# An antibody interface on a Rhizobium DUF3572 protein

The target was a DUF3572 domain-containing protein from Rhizobium cremeum: MKNSNIGVPAEETAVSVLTWLAGEPDMFGRFLALSGTRPDQLRQSIKDPAFLAGMLDFLMAHEPTLLAFCEATGTAPEDVVRASQHYTGPTLGSGEY

The starting binder was an antibody Fv: VH: EVQLVESGGGLVQPGKSLKLSCEASGFTFSSYIMHWVRQAPGRGLESVAYINRNGSLTKYADAVKGRFTVSRDNAKNLLFLQMNILKSEDTAMYYCARELPGFDYWGQGTMVTVSS VL: DIQMTQSPSSLPASLGDRVTINCQASQDVKFLLNWYQQKPGKAPKLLIYYADSLEDGVPSRFSGSGSGRDSSFTISSLESEDIGSYYCQQNIWNSFTFGPGTKLEIK

The site combined a helical stretch from Glu12 to Gly23, a largely hydrophobic patch around Leu18, Phe28, Leu42 and Ile46, and a helix end running into a loop at Glu71 to Thr75. Binder residues are marked HC (heavy chain) or LC (light chain) and numbered sequentially along each chain; unmarked residues belong to the target.

All structures and binding effects here are computed estimates that would need experimental confirmation. Each design was built on and compared with the reference, the best design up to that point.

## LC CDR3 and the heavy-chain loops

Predicted binding after LC I92Q + W93F was about the same. LC Ile92 had rested on Gly23, which the glutamine only grazed. LC Trp93 had touched Trp20, Gly23, Glu24 and Ala72 and hydrogen-bonded to Glu24. Phenylalanine, lacking the ring NH, instead lay against Pro25 and made a backbone hydrogen bond with Gly23, while LC Asn94 bonded to Glu24. Gains and losses may have cancelled, and the starting design remained the reference.

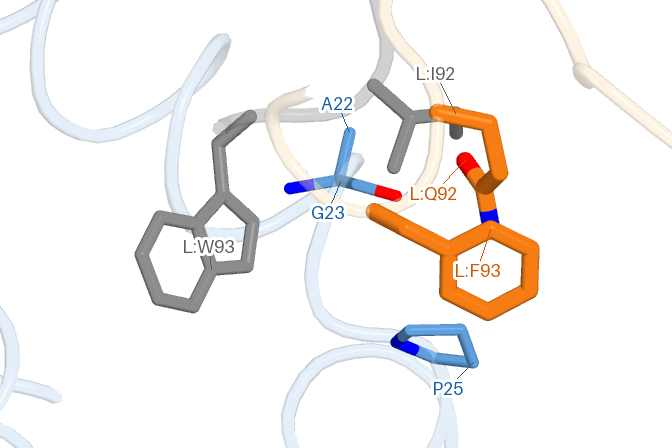
LC I92Q + W93F near Ala22, Gly23 and Pro25, with old side chains in gray, new ones in orange and target residues in blue. In every panel, a dashed line is a polar contact in that particular model; some don't hold up in repeat predictions, and the text doesn't count them.

According to the model, HC R53Q + LC W93Y likely diminished binding greatly. HC Arg53, in CDR2, had hydrogen-bonded to Ser16, Thr75 and the Thr73 backbone. Glutamine is shorter and has fewer donors, so it may not have spanned that network. The variant could not be placed reliably, however, and the tyrosine's share was unknown.

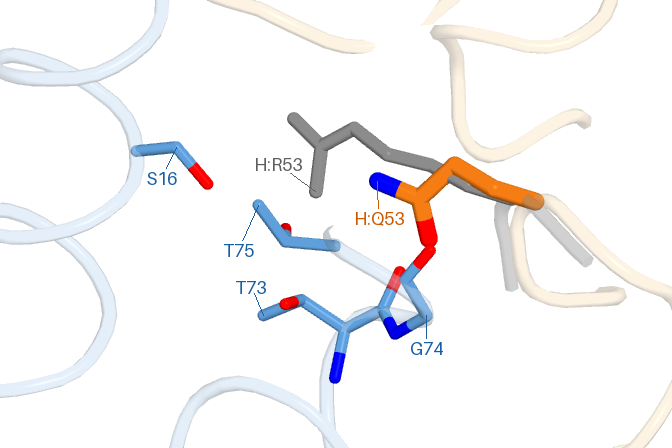
HC R53Q overlaid on the earlier pose, with Ser16, Thr73, Gly74 and Thr75.

With HC Y32R + R53Q introduced, predicted affinity fell sharply. HC Tyr32, in CDR1, had lain against Glu12 and hydrogen-bonded to it. Arginine could in principle pair with that acid, but no dependable complex emerged. Two large setbacks now shared HC R53Q, casting suspicion on it without isolating it.

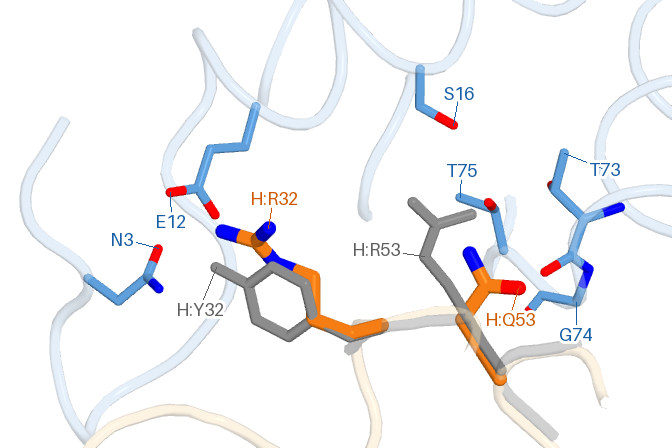
HC Y32R + R53Q overlaid on the earlier pose, near Glu12, Ser16 and Thr73 to Thr75.

Carrying HC R98L + P101V, the Fv was probably a weaker binder than the reference. In CDR3, valine touched Val15 just as proline had, and neither residue at HC 98 made lasting contact with the target. These contacts did not explain the decline, though an arginine at the base of this loop often supports its shape.

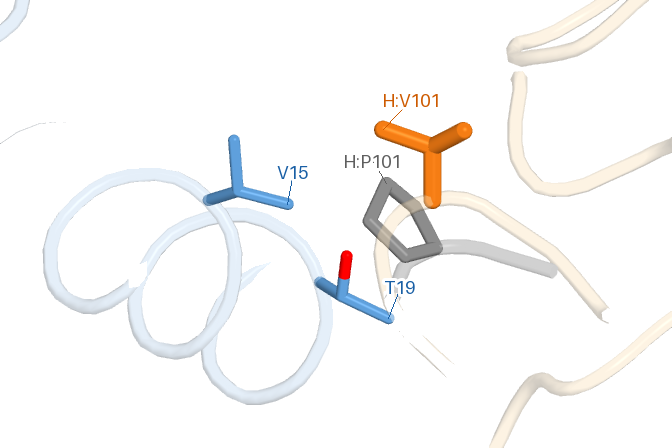
HC P101V beside Val15 and Thr19.

## The hydrophobic patch and its rim

Modelled binding after HC F27V + LC F31M was much weaker, and the binder's position became uncertain. LC Phe31, in CDR1, had nestled among Leu18, Ala22, Phe28, Leu42, Arg43 and Ile46. Flexible methionine may fill such a patch less well than a flat ring. HC Phe27 had no persistent target contact, but shrinking it could have unsettled its own loop.

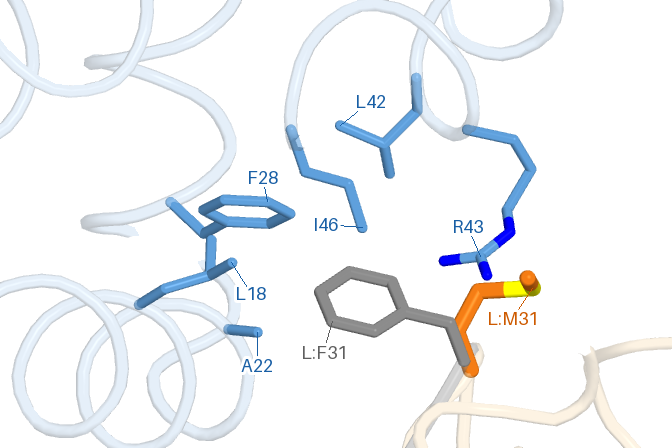
LC F31M overlaid on the earlier pose, among Leu18, Ala22, Phe28, Leu42, Arg43 and Ile46.

The model suggested that HC P101V + LC K30S enhanced binding. HC Val101 again kept the hydrophobic contact with Val15. LC Lys30 had leaned on Phe28 and hydrogen-bonded to the Ala22 backbone, and serine retained neither interaction, so the contacts offered no clear reason for the gain. Since HC P101V had also appeared in a weaker design, its effect could not be separated from its partner's. Both mutations were carried into the new reference.

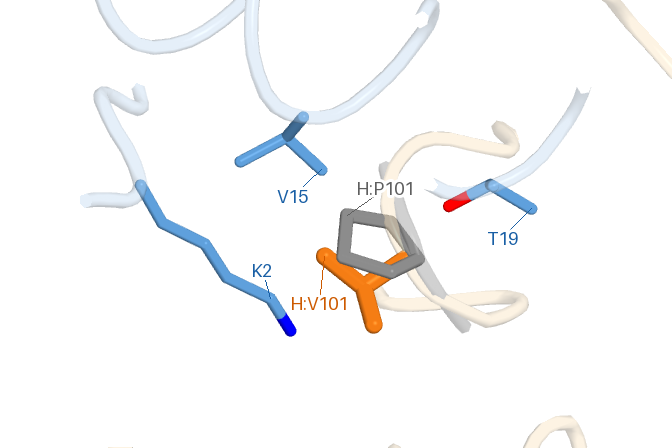
HC P101V with Lys2, Val15 and Thr19.

## Around Thr73 and Arg43

With HC N52Y + R98L, computed affinity dropped steeply. HC Asn52, in CDR2, had hydrogen-bonded to the Glu71 backbone while sitting against Thr73 and Gly74. A small amide suits exposed backbone at a helix end, where tyrosine may have been too bulky. No trustworthy pose was available to check this, and HC R98L may also have contributed.

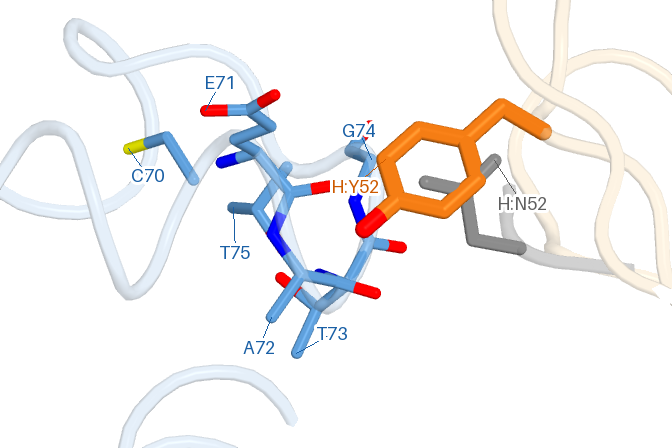
HC N52Y overlaid on the earlier pose, beside Cys70 to Thr75.

The Fv carrying HC I33S + N54D was predicted to bind more weakly than the reference. HC Ser33 exchanged isoleucine's packing on Thr73 for hydrogen bonds to Glu12, and HC Asp54 lost asparagine's contact with Gly74. The binder shifted, picking up Val8 and Pro9 but losing the bonds from HC Tyr32 to Glu12 and HC Asn52 to Glu71. The new polar contacts apparently did not repay the looser hold around Thr73.

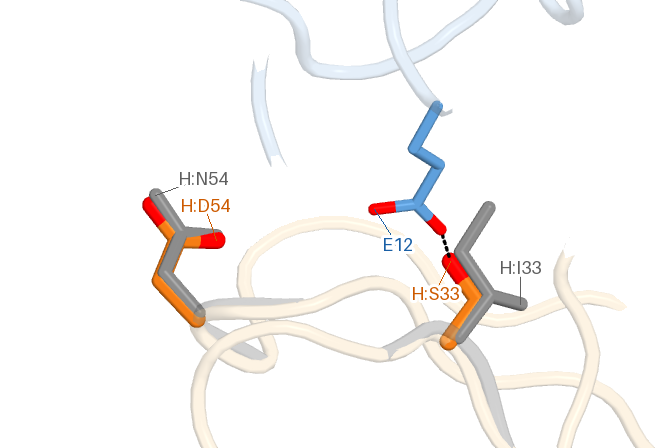
HC I33S + N54D near Glu12, with the old binder overlaid on the new pose.

Binding after HC I33L + LC D52H was predicted to be far weaker, with no well-defined arrangement of the partners. LC Asp52, in CDR2, had formed a salt bridge with Arg43, which histidine has no negative charge to sustain. Leucine kept HC 33 hydrophobic, but its different branching may have fitted Thr73 less well.

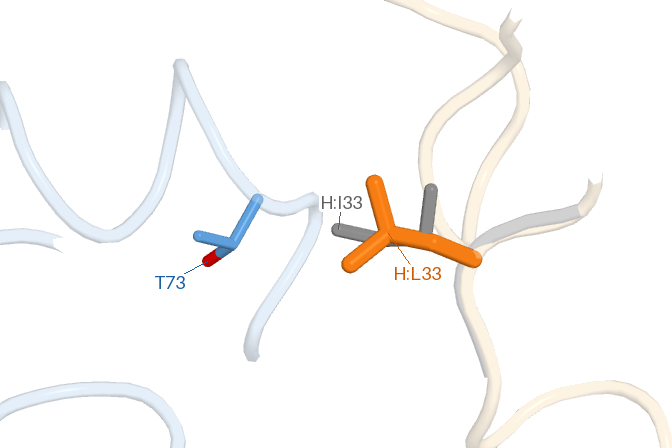
HC I33L overlaid on the earlier pose, beside Thr73.

By the model's account, HC F27S + N52R likely reduced binding severely. The complex was too uncertain to read new contacts from. Arginine, like tyrosine earlier, may have overfilled the space where HC Asn52 met the Glu71 backbone. Losing the HC Phe27 ring could also have mattered indirectly.

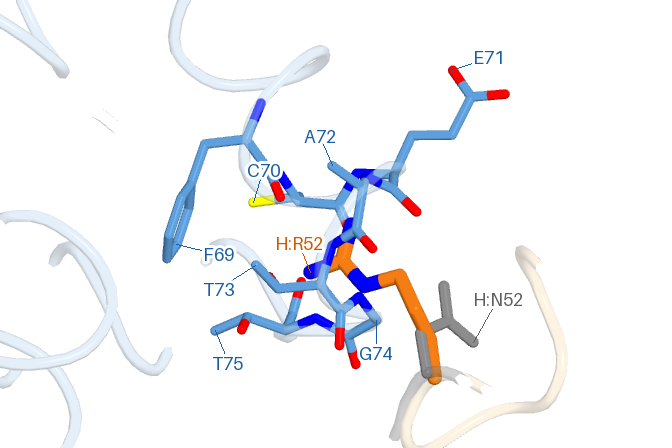
HC N52R overlaid on the earlier pose, beside Phe69 to Thr75.

## The light-chain aromatics and their partners

With HC L57F + LC F31H in place, expected affinity fell a long way, and the model did not settle on a pose. Histidine kept a ring at LC 31 but offered polar nitrogens to Leu18, Ala22, Phe28 and Leu42, plausibly a poor match. In HC CDR2, phenylalanine also added bulk where HC Leu57 had touched Ala72.

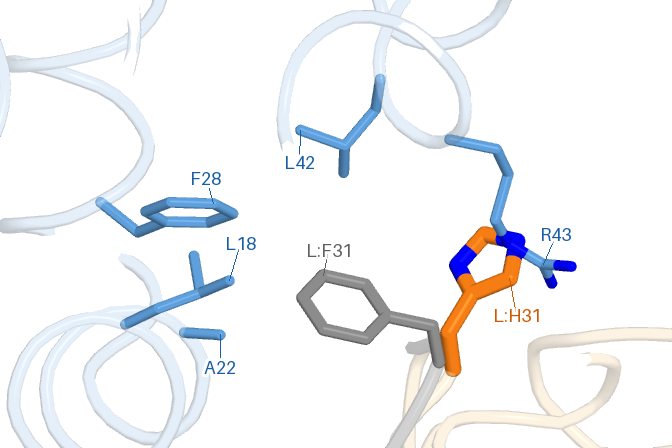
LC F31H overlaid on the earlier pose, among Leu18, Ala22, Phe28, Leu42 and Arg43.

Carrying HC I33Q + LC F31D, the Fv was probably a far weaker binder, again without a credible placement. Both mutations replaced hydrophobic packing with polar groups, one at Thr73 and the other in the Leu18 patch. Burying aspartate there would be costly, even with Arg43 nearby. All three replacements of LC Phe31 had fared badly, though each came with a second mutation.

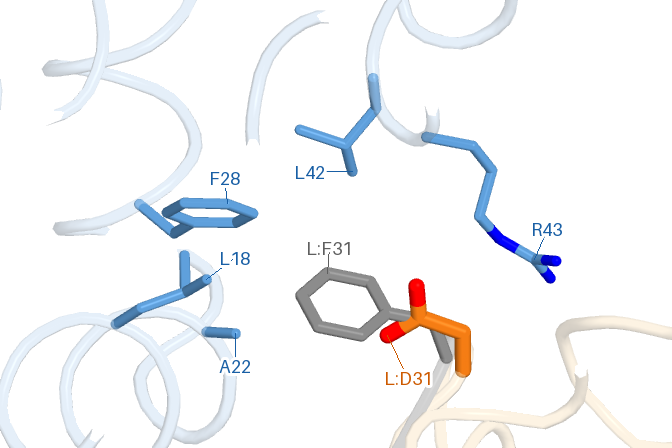
LC F31D overlaid on the earlier pose, among Leu18, Ala22, Phe28, Leu42 and Arg43.

Computed binding after HC L100D + LC Y50V was much weaker, and the geometry was unresolved. LC Tyr50, in CDR2, had covered Leu18 and Ile46 and hydrogen-bonded to Thr19; valine has neither that reach nor a hydroxyl. HC Leu100, in CDR3, had lain against Glu12 and Val15, so aspartate risked charge repulsion as well as lost packing.

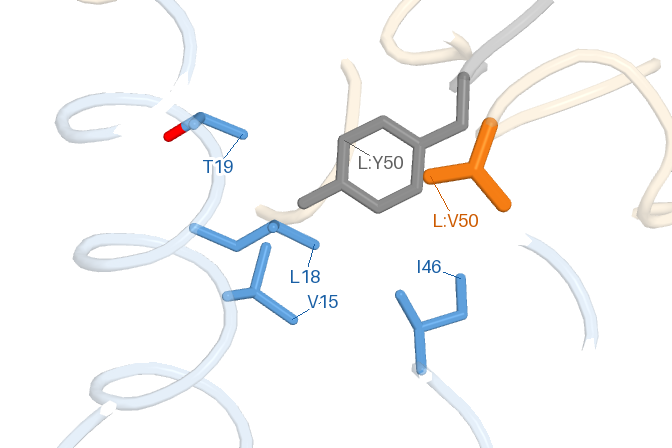
LC Y50V with Val15, Leu18, Thr19 and Ile46.

## The Thr19 helix and its flanks

In the model, LC N91A + W93I likely strengthened binding. LC Trp93 touched only Pro25 in the current reference, whereas the smaller isoleucine settled against Thr19 and Trp20. LC Ala91 just brushed Thr19, as asparagine had. Elsewhere, HC Tyr50 gained a hydrogen bond to the Ala72 backbone and HC Arg53 reached Val8. The pair may have let the Fv sit more snugly on the helix, and this design became the reference.

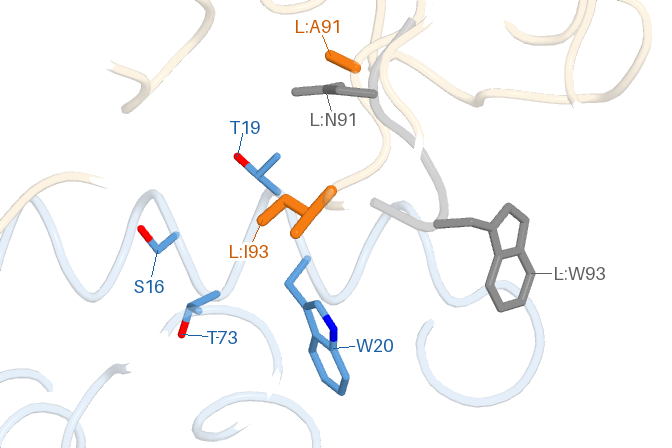
LC N91A + W93I near Ser16, Thr19, Trp20 and Thr73, with the old binder overlaid on the new pose.

With HC Y32S + N52R introduced, predicted affinity fell substantially. HC Ser32 still hydrogen-bonded to Glu12, but HC Arg52 bonded to the backbone of Thr73 instead of Glu71 and no longer touched Gly74. HC Tyr50 and HC Leu57 both lost Ala72, and HC Arg53 lost Val8. This was consistent with a long side chain displacing its neighbors, although the lost ring at HC 32 could also have counted.

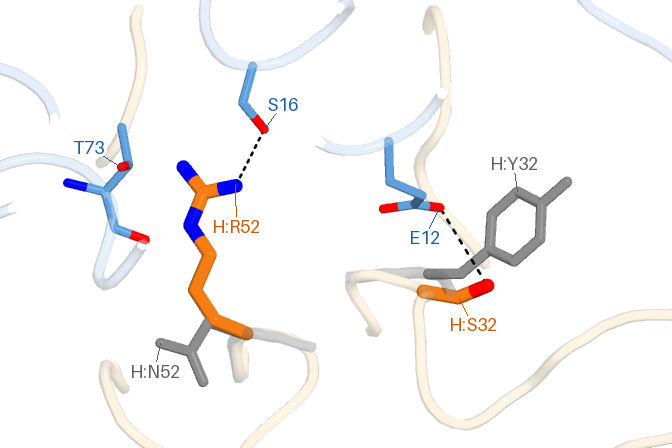
HC Y32S + N52R near Glu12, Ser16 and Thr73, with the old binder overlaid on the new pose.

Bearing HC I33F + LC L32V, the Fv was expected to bind much less well than the reference. In LC CDR1, leucine had spanned Thr19 and Ala22, while the shorter valine reached only Ala22. HC Phe33 still met Thr73, but its bulk may have disturbed nearby residues: the bonds from HC Arg53 to Ser16 and HC Tyr50 to Ala72 disappeared. New contacts with Glu12, Ala72 and Arg43 apparently did not compensate.

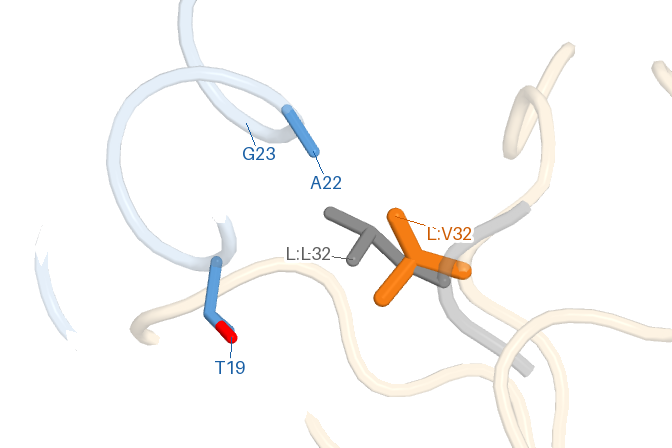
LC L32V beside Thr19, Ala22 and Gly23.

## The whole interface

The best design combined HC P101V with LC K30S + N91A + W93I. It was predicted to bind far better than the starting Fv, with a confidently modelled interface.

Its sequences were: VH: EVQLVESGGGLVQPGKSLKLSCEASGFTFSSYIMHWVRQAPGRGLESVAYINRNGSLTKYADAVKGRFTVSRDNAKNLLFLQMNILKSEDTAMYYCARELVGFDYWGQGTMVTVSS VL: DIQMTQSPSSLPASLGDRVTINCQASQDVSFLLNWYQQKPGKAPKLLIYYADSLEDGVPSRFSGSGSGRDSSFTISSLESEDIGSYYCQQAIINSFTFGPGTKLEIK

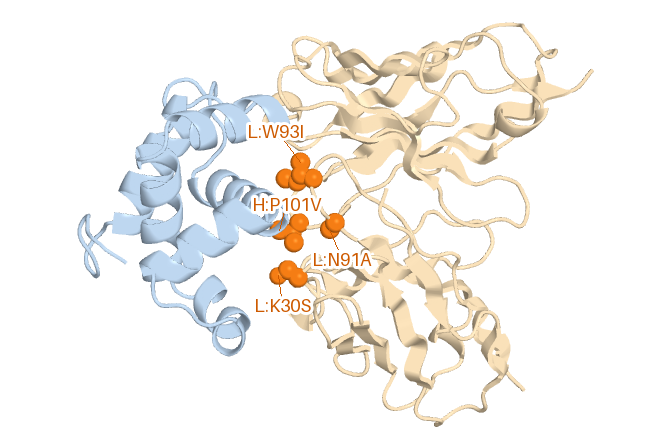
The final complex, with the target in pale blue, the binder in pale orange and side chains that differ from the start as orange spheres.

Because mutations came in pairs, preferences at single positions remain inferences. On the light chain, the predictions favor a nonpolar ring at LC 31 for the Leu18 and Phe28 patch, tyrosine at LC 50 to combine packing with a hydrogen bond to Thr19, and an acid at LC 52 facing Arg43. Aliphatic side chains suited the helix: LC Leu32 and LC Ile93 around Thr19, and HC Leu100 and HC Val101 at Val15. The favored design also had small residues at LC 30 and LC 91.

On the heavy chain, the predictions favor isoleucine at HC 33 against Thr73, compact asparagines at HC 52 and HC 54 beside Gly74, and arginine at HC 53 linking Ser16 to the Thr73 to Thr75 turn. HC Tyr32 and HC Tyr50 supplied hydrogen bonds to Glu12 and the Ala72 backbone. The results argue against extra bulk around that turn, polar groups in the hydrophobic patch and an acid beside Glu12, and for caution in replacing HC Phe27 or HC Arg98, even though neither held onto the target.